The target is a Sel1 repeat family protein from Pseudomonas mangrovi, or possibly one domain of it: MRVALWLLDQPRIGQTMSVKRIAGHLLKTPARQGVVQAQARLGQLLCSDCDNQRDRRIGMQLLRQAARAGDRRASELALRLERKGSCREL

The starting design is an 80-residue minibinder: SEEMEEHAKPIFDFFIEIVKKNPKAAKQSPKPRKFAEEMKALKDSGSEEAMGEFFQKQISSPEGAEEFFKQFDEIMKLAD

Co-folded model of the target and the binder:
């Protein structure tokens, strides 16, 4: 989990598609285990993929789970996405 | 640096595992197989500093990071 969050936080490297995909793979297990920070970050990552509606639905579910667990970033993102109903640059 | 050493280990473990678990995809992909072999040799050497330096070199630019991570993402896609 830590390395995935660190990769996504790197200024330019975290924006590359291949880094995002690998980070997403690394976040899946801790998110399934209920790690709130992993749910929030994976949720944000999946929701940012405008071309994959299934990933957007899964991402929104993860954001809502993290928000219910008290993650403020997940709460803000979930509210923003519900209001717009569309993919946005996150 | 200590930050690169900390983050290199889980990346090395993940990529070595991808290649090990997907031998057919790895056979078709000599570049990520060669990377995984080099990373395994560095890991087996026991030098966390060497692992960190290798990792830092790959991610020193967005283009390098894209190329490095792409190799292993492609193996995972072929394995699906």
């Amino acid at each position: 989990m830590r390395v995935a969050l660190w990769l996504l936080d790197q200024p330019r490297i975290g924006q590359t598609m291949s880094v995002k995909r690998i980070a997403g793979h690394l976040l899946k297990t801790p998110a399934r285990q209920g790690v709130v920070q992993a749910q929030a970050r994976l949720g944000q990552l999946l929701c940012s993929d405008c071309d994959n509606q299934r990933d957007r639905r899964i991402g929104m579910q993860l954001l809502r789970q993290a928000a219910r667990a008290g993650d403020r970033r997940a709460s803000e993102l979930a509210l923003r996405l519900e209001r717009k109903g569309s993919c946005r640059e996150l | 640096s200590e930050e690169m050493e900390e983050h290199a280990k889980p990346i090395f473990d993940f990529f070595i595992e991808i290649v090990k678990k997907n031998p057919k995809a790895a056979k078709q992909s000599p570049k990520p197989r060669k990377f995984a072999e080099e990373m395994k040799a560095l890991k087996d050497s026991g030098s966390e500093e060497a692992m960190g330096e290798f990792f830092q070199k790959q991610i020193s630019s967005p283009e390098g990071a894209e190329e490095f991570f792409k190799q292993f993402d492609e193996i995972m896609k072929l394995a699906d």

The site is a helical surface of the target. Its nonpolar side chains include Val3, Trp6, Leu7, Ile13, Val19, Ile22 and Leu26, accompanied by the polar Arg2, Ser18, Arg21 and His25. The binder meets it with helices 1, 3 and 4. All structures and binding effects here are computed predictions, and none has been measured. Each step mutates the best design so far, and its mutations are carried forward only if predicted binding improves.

What happens when the binder receives H7Y+F55L, in helices 1 and 3? Predicted binding is greatly reduced. Tyr7 keeps the histidine's contacts with the target's Val3 and Trp6 and adds Arg2, but Leu55 no longer holds Trp6 as Phe55 did. The binder's Ile11 reaches Trp6, while its Glu3 stops packing there and its Glu6 loses a salt bridge to Arg2. Losing an aromatic partner for the tryptophan is a plausible cause, though the mutations are not separated.

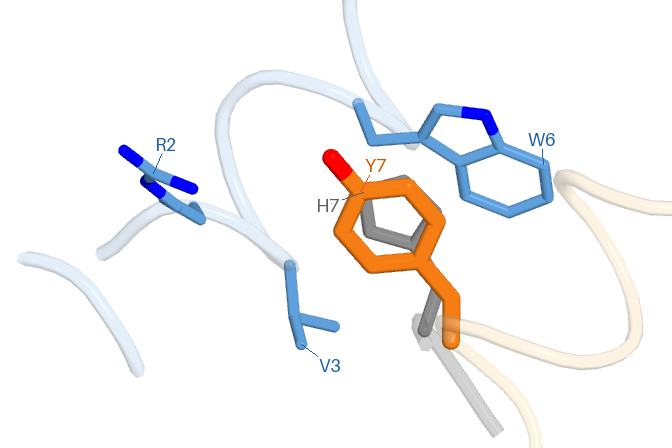
H7Y beside the target's Arg2, Val3 and Trp6, with the old side chain in gray, the new one in orange and target residues in blue. Dashes in these pictures mark polar contacts in a single prediction; some don't hold up in repeat predictions, and the text doesn't count them.

How does E6Y+I59F fare in the same two helices? It is predicted to bind far worse, and no reliable complex emerges. The binder's Glu6 had paired with the target's Arg2, and its Ile59 had rested against Trp6 and Ile13. Tyrosine cannot supply the negative charge, and phenylalanine may be too bulky for the isoleucine's place.

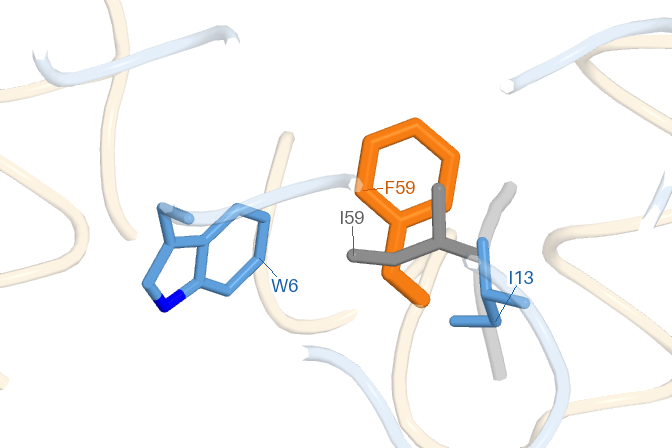
I59F with the target's Trp6 and Ile13.

What about F15W+K77Q, in helices 1 and 4? Predicted binding is reduced. Gln77 removes a positive charge near the target's Arg21 and only grazes that residue, which ought to ease repulsion. Trp15, however, loses the contact Phe15 made with the target's Ile22. The binder's Phe72 picks up Ile22 and its Phe14 reaches His25, apparently without enough benefit to compensate.

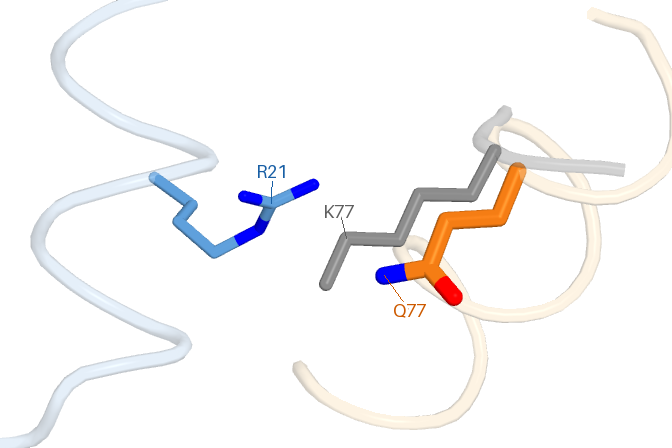
K77Q beside the target's Arg21.

What does P62V+E66L do to helix 4? Predicted binding is essentially unchanged, so the starting design stays. Val62 lies against the target's Arg12 just as proline did. Leu66 trades the glutamate's hydrogen bonds to Ser18 for packing on Thr16, and the binder's Asp73 takes up hydrogen bonding to Ser18. That substitution of partners may be why the loss is tolerated.

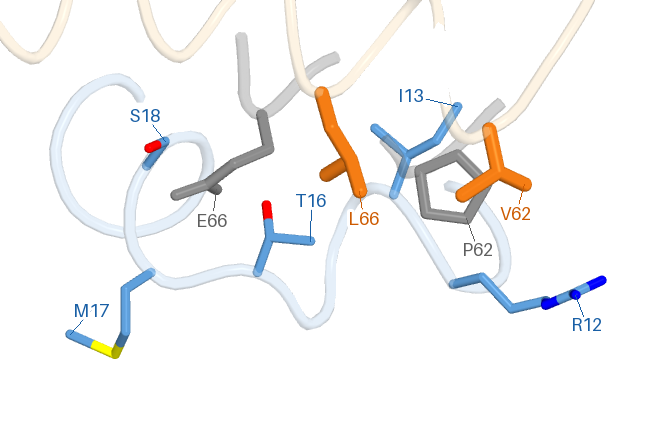
P62V+E66L with the target's Arg12, Ile13, Thr16, Met17 and Ser18.

How does the binder respond to I59L+A65V+M76R, across helices 3 and 4? Predicted binding falls sharply, leaving no dependable pose to inspect. Ile59 and Ala65 had both touched the target's Ile13, and Met76 had touched His25. Reshaping the first two could crowd Ile13, while Arg76 brings a positive charge toward the target's Arg21. Any of these could contribute.

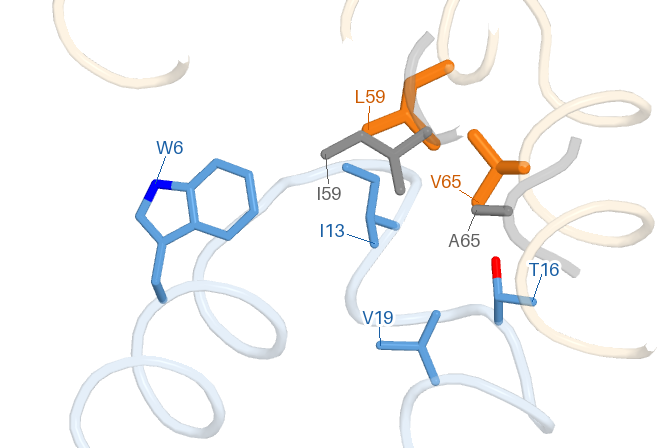
I59L+A65V with the target's Trp6, Ile13, Thr16 and Val19.

What comes of H7Y+F14H+P32H, in helices 1 and 2? Predicted binding is improved, and this becomes the best design so far. Tyr7 again spreads its ring over the target's Arg2, Val3 and Trp6. His14 lies against His25 and Leu26, where phenylalanine lay against Ile22 and Leu26, and position 32 has no lasting target contact before or after. The binder's Phe72 replaces Phe15 on Ile22, Asp73 gains a hydrogen bond to Ser18, and Glu3 leaves Trp6. No single mutation can claim the gain, but Tyr7 is evidently acceptable here, which points suspicion at F55L in the first step.

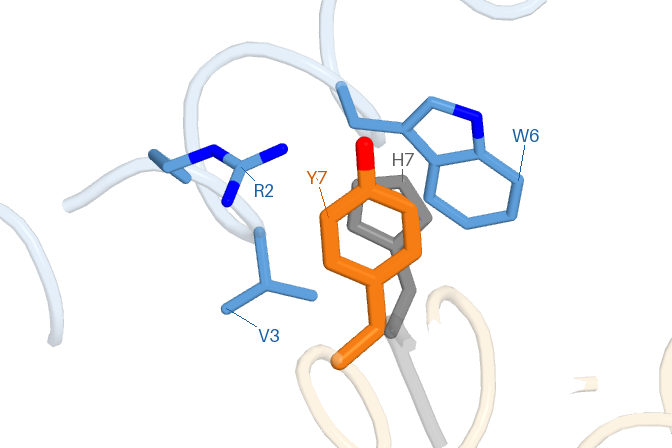
H7Y with the target's Arg2, Val3 and Trp6.

Where does F55M+M76L lead, with one nonpolar side chain exchanged for another in each of helices 3 and 4? The variant is predicted to bind much worse. Met55 loses the ring's contact with the target's Trp6. Met76 had stretched across Arg21, Ile22 and His25, whereas the shorter, branched leucine reaches only His25. The binder's Asp73 also loses its hydrogen bond to Ser18. Shape and reach seem to matter as well as greasiness.

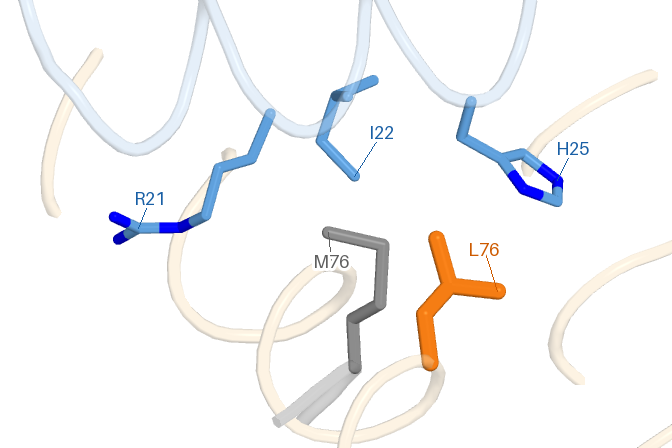
M76L with the target's Arg21, Ile22 and His25.

What is the effect of D73A+M76R, about a turn apart on helix 4? Predicted binding drops steeply, and the complex cannot be modelled with confidence. Asp73 had formed a hydrogen bond with the target's Ser18 and a salt bridge with Arg21, neither of which alanine can make. Arg76 then puts a positive charge where methionine packed against Arg21, so attraction probably gives way to repulsion.

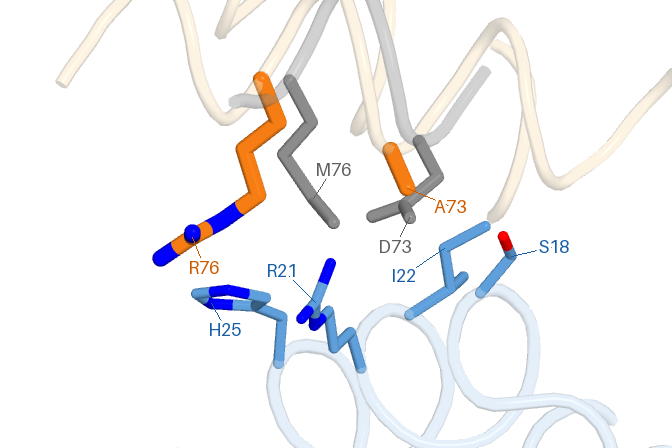
D73A+M76R with the target's Ser18, Arg21, Ile22 and His25.

How does Y7D+F55M+F69Y work out, across helices 1, 3 and 4? Predicted binding is far weaker, with no trustworthy pose. The binder's Tyr7 and Phe55 had both set rings against the target's Trp6, and both rings are now gone. Phe69 had sat among Leu7, Ile13, Val19 and Ile22, where a tyrosine hydroxyl would probably struggle to find a hydrogen-bond partner.

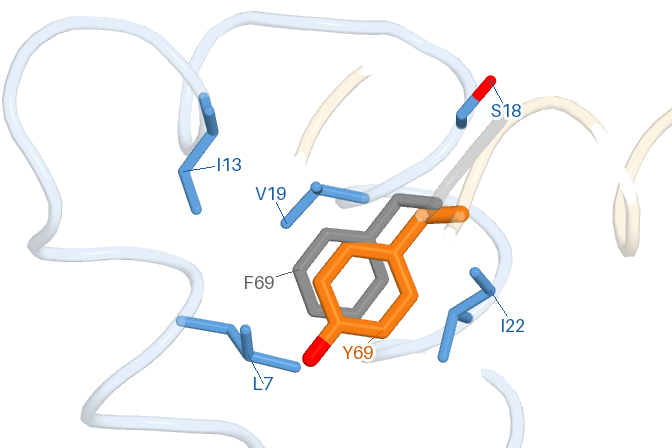
F69Y, laid onto the earlier design's pose, with the target's Leu7, Ile13, Ser18, Val19 and Ile22.

What about I11L+K77R, in helices 1 and 4? This pair is predicted to bind better, and both mutations are carried forward. Leu11 touches the target's Val3 as isoleucine did, and Arg77, like lysine, lies against Arg21 despite their shared charge. The binder's Tyr7 loses its contact with Arg2. These contacts do not explain the gain.

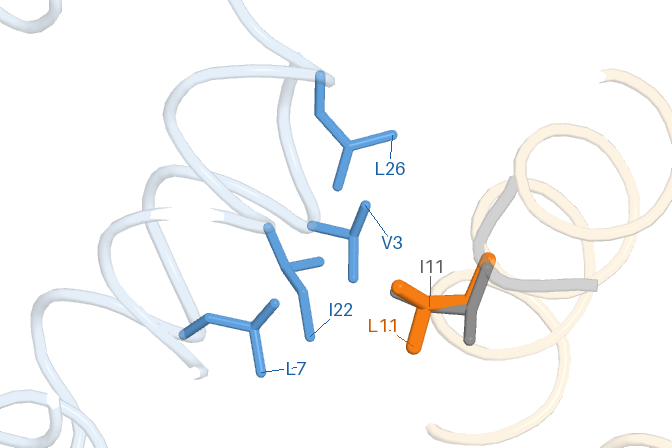
I11L with the target's Val3, Leu7, Ile22 and Leu26.

What happens with M4L+E66L, which adds a leucine to each of those helices? Predicted binding is greatly reduced. Leu4 packs against the target's Trp6, which methionine only brushed, and Leu66 reaches Ile13 where glutamate by now had no stable contact. The added contacts leave the loss unexplained, a reminder that touching more of the target is no guarantee.

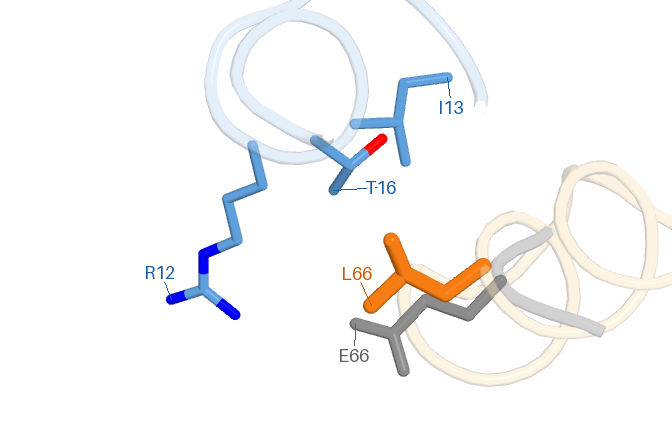
E66L with the target's Arg12, Ile13 and Thr16.

How does H14L+A65I fare, again in helices 1 and 4? It is predicted to bind worse. Leu14 keeps the target's Leu26 but lets go of His25. Ile65 adds Arg12 to the alanine's contact with Ile13, and the binder's Glu3 and Tyr7 regain Trp6 and Arg2, respectively. Meanwhile Met76 and Arg77 stop packing on Arg21, suggesting that one end of the site gains at the other's expense.

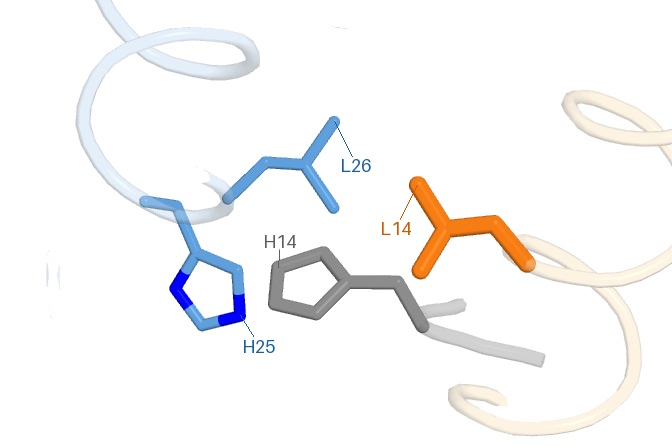
H14L beside the target's His25 and Leu26.

What follows from F69Q+K70Y, at neighbouring positions in helix 4? Predicted binding is much poorer, and no convincing pose is found. Lys70 had hardly touched the target's Ser18, whereas Phe69 had filled the nonpolar patch of Leu7, Ile13, Val19 and Ile22. A polar glutamine in that patch is the likelier cause, though Tyr70 cannot be cleared.

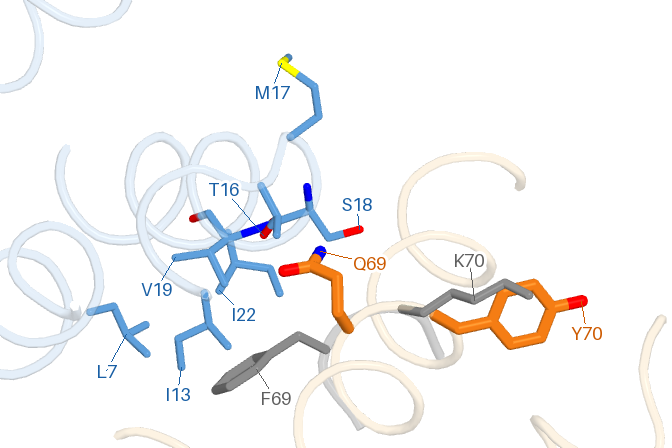
F69Q+K70Y, laid onto the earlier design's pose, with the target's Leu7, Ile13, Thr16, Met17, Ser18, Val19 and Ile22.

What does H14L+F55Y do, in helices 1 and 3? Predicted binding suffers a large reduction. Leu14 again holds the target's Leu26 without His25, and the binder's Arg77 stops packing on Arg21. Tyr55 makes only glancing contact with Trp6, so even an added hydroxyl seems to disturb the fit that phenylalanine had.

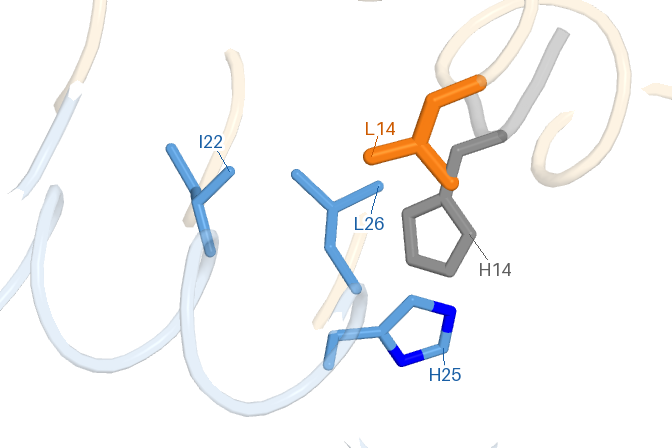
H14L with the target's Ile22, His25 and Leu26.

How does helix 4 take E63K+F72L? Predicted binding is reduced. Position 63 has no steady partner on the target with either charge, and Leu72 still touches Ile22. The binder's Tyr7 regains Arg2, but Leu11 loses Val3 and Met76 loses Arg21. The smaller leucine may support the interface less well, or the lysine may be unwelcome near an arginine-bearing surface.

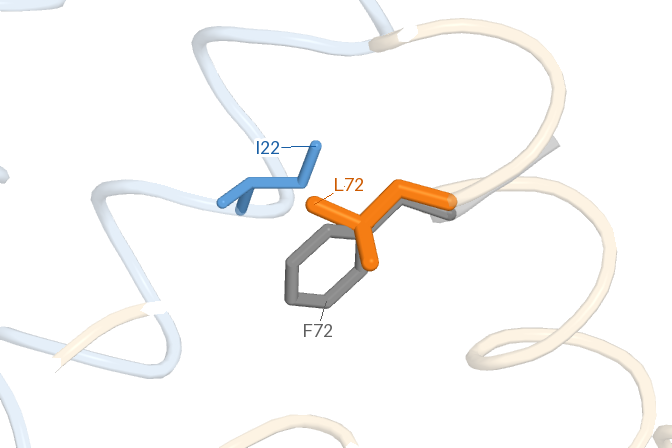
F72L beside the target's Ile22.

What comes of F12I+L42A, in helices 1 and 2? Predicted binding is improved, making this the best design so far. Neither position has a persistent target contact, before or after. The binder's Ile18 now packs against the target's His25, while Leu11 loosens from Val3. The smaller side chains may let the binder's helices settle differently, although the contacts cannot establish that.

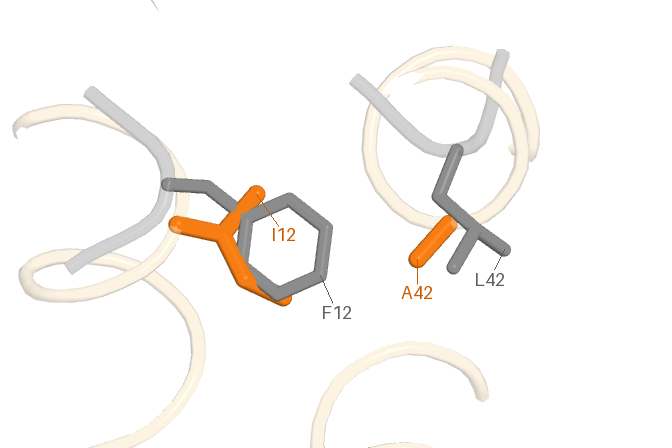
F12I+L42A, with no target residue close enough to be drawn.

What is the result of M4L+E6K+E66V, in helices 1 and 4? The variant is predicted to bind worse. Leu4 packs on the target's Trp6 as methionine now does, and Val66, like glutamate, only skims Ile13. The clear change is at position 6, where lysine replaces the salt bridge to Arg2 with a faint contact between like charges, the most plausible source of the loss.

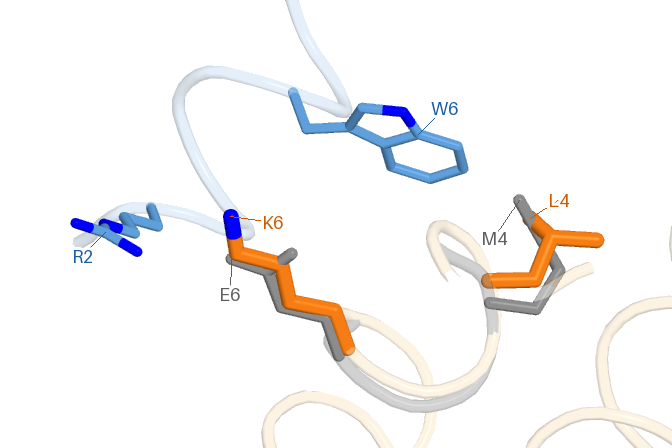
M4L+E6K with the target's Arg2 and Trp6.

How does E6Y+L11K+H14T fare, all along helix 1? Predicted binding is greatly reduced, with no credible pose. Tyr6 gives up the charge that paired with the target's Arg2. Lys11 puts a charge where leucine lay lightly against Val3, Leu7, Ile22 and Leu26. Thr14 removes the ring that by now hydrogen-bonded to His25 and packed on Leu26. Each is a plausible liability.

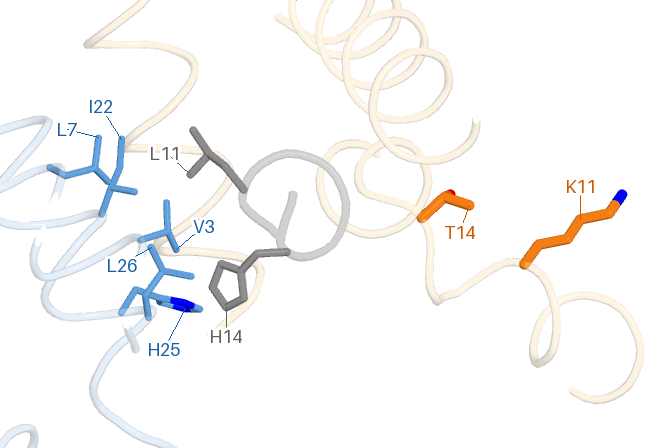
L11K+H14T, laid onto the earlier design's pose, with the target's Val3, Leu7, Ile22, His25 and Leu26.

The best design overall carries H7Y+I11L+F12I+F14H+P32H+L42A+K77R. It is predicted to bind far better than the start, with a confidently modelled interface: SEEMEEYAKPLIDHFIEIVKKNPKAAKQSPKHRKFAEEMKAAKDSGSEEAMGEFFQKQISSPEGAEEFFKQFDEIMRLAD

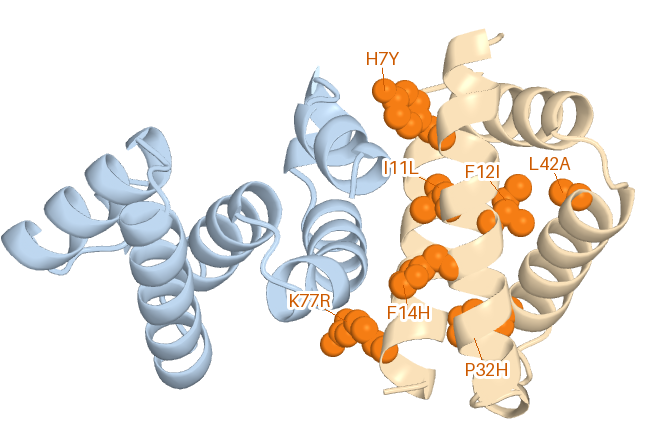
The whole final complex, with the target in pale blue, the binder in pale orange and the side chains that differ from the start as orange spheres.

So what does this target want from a binder? Every step combines mutations, so preferences at single positions are inferences. The predictions favor a nonpolar centre, with the binder's Phe69 among the target's Leu7, Ile13, Val19 and Ile22, Phe72 on Ile22, and a small Ala65 beside Ile13. Around the target's Trp6 they favor the rings of Tyr7 and Phe55, supported by Met4. Near His25 they favor a long, uncharged Met76, a nonpolar Ile18, and His14, which can both hydrogen-bond and pack. At the edges they favor acids facing the target's arginines: Glu6 for Arg2, and Asp73 for Arg21 and the neighbouring Ser18.

The predictions disfavor removing those acids, placing polar or charged groups at binder positions 11 and 69, putting arginine at 76, and replacing Phe55, even with something similar. Positive charge is tolerated at 77, and extra nonpolar contact at 66 shows no predicted benefit. Positions away from the target also deserve attention, since smaller side chains at 12 and 42 together improve predicted binding without any steady contact of their own.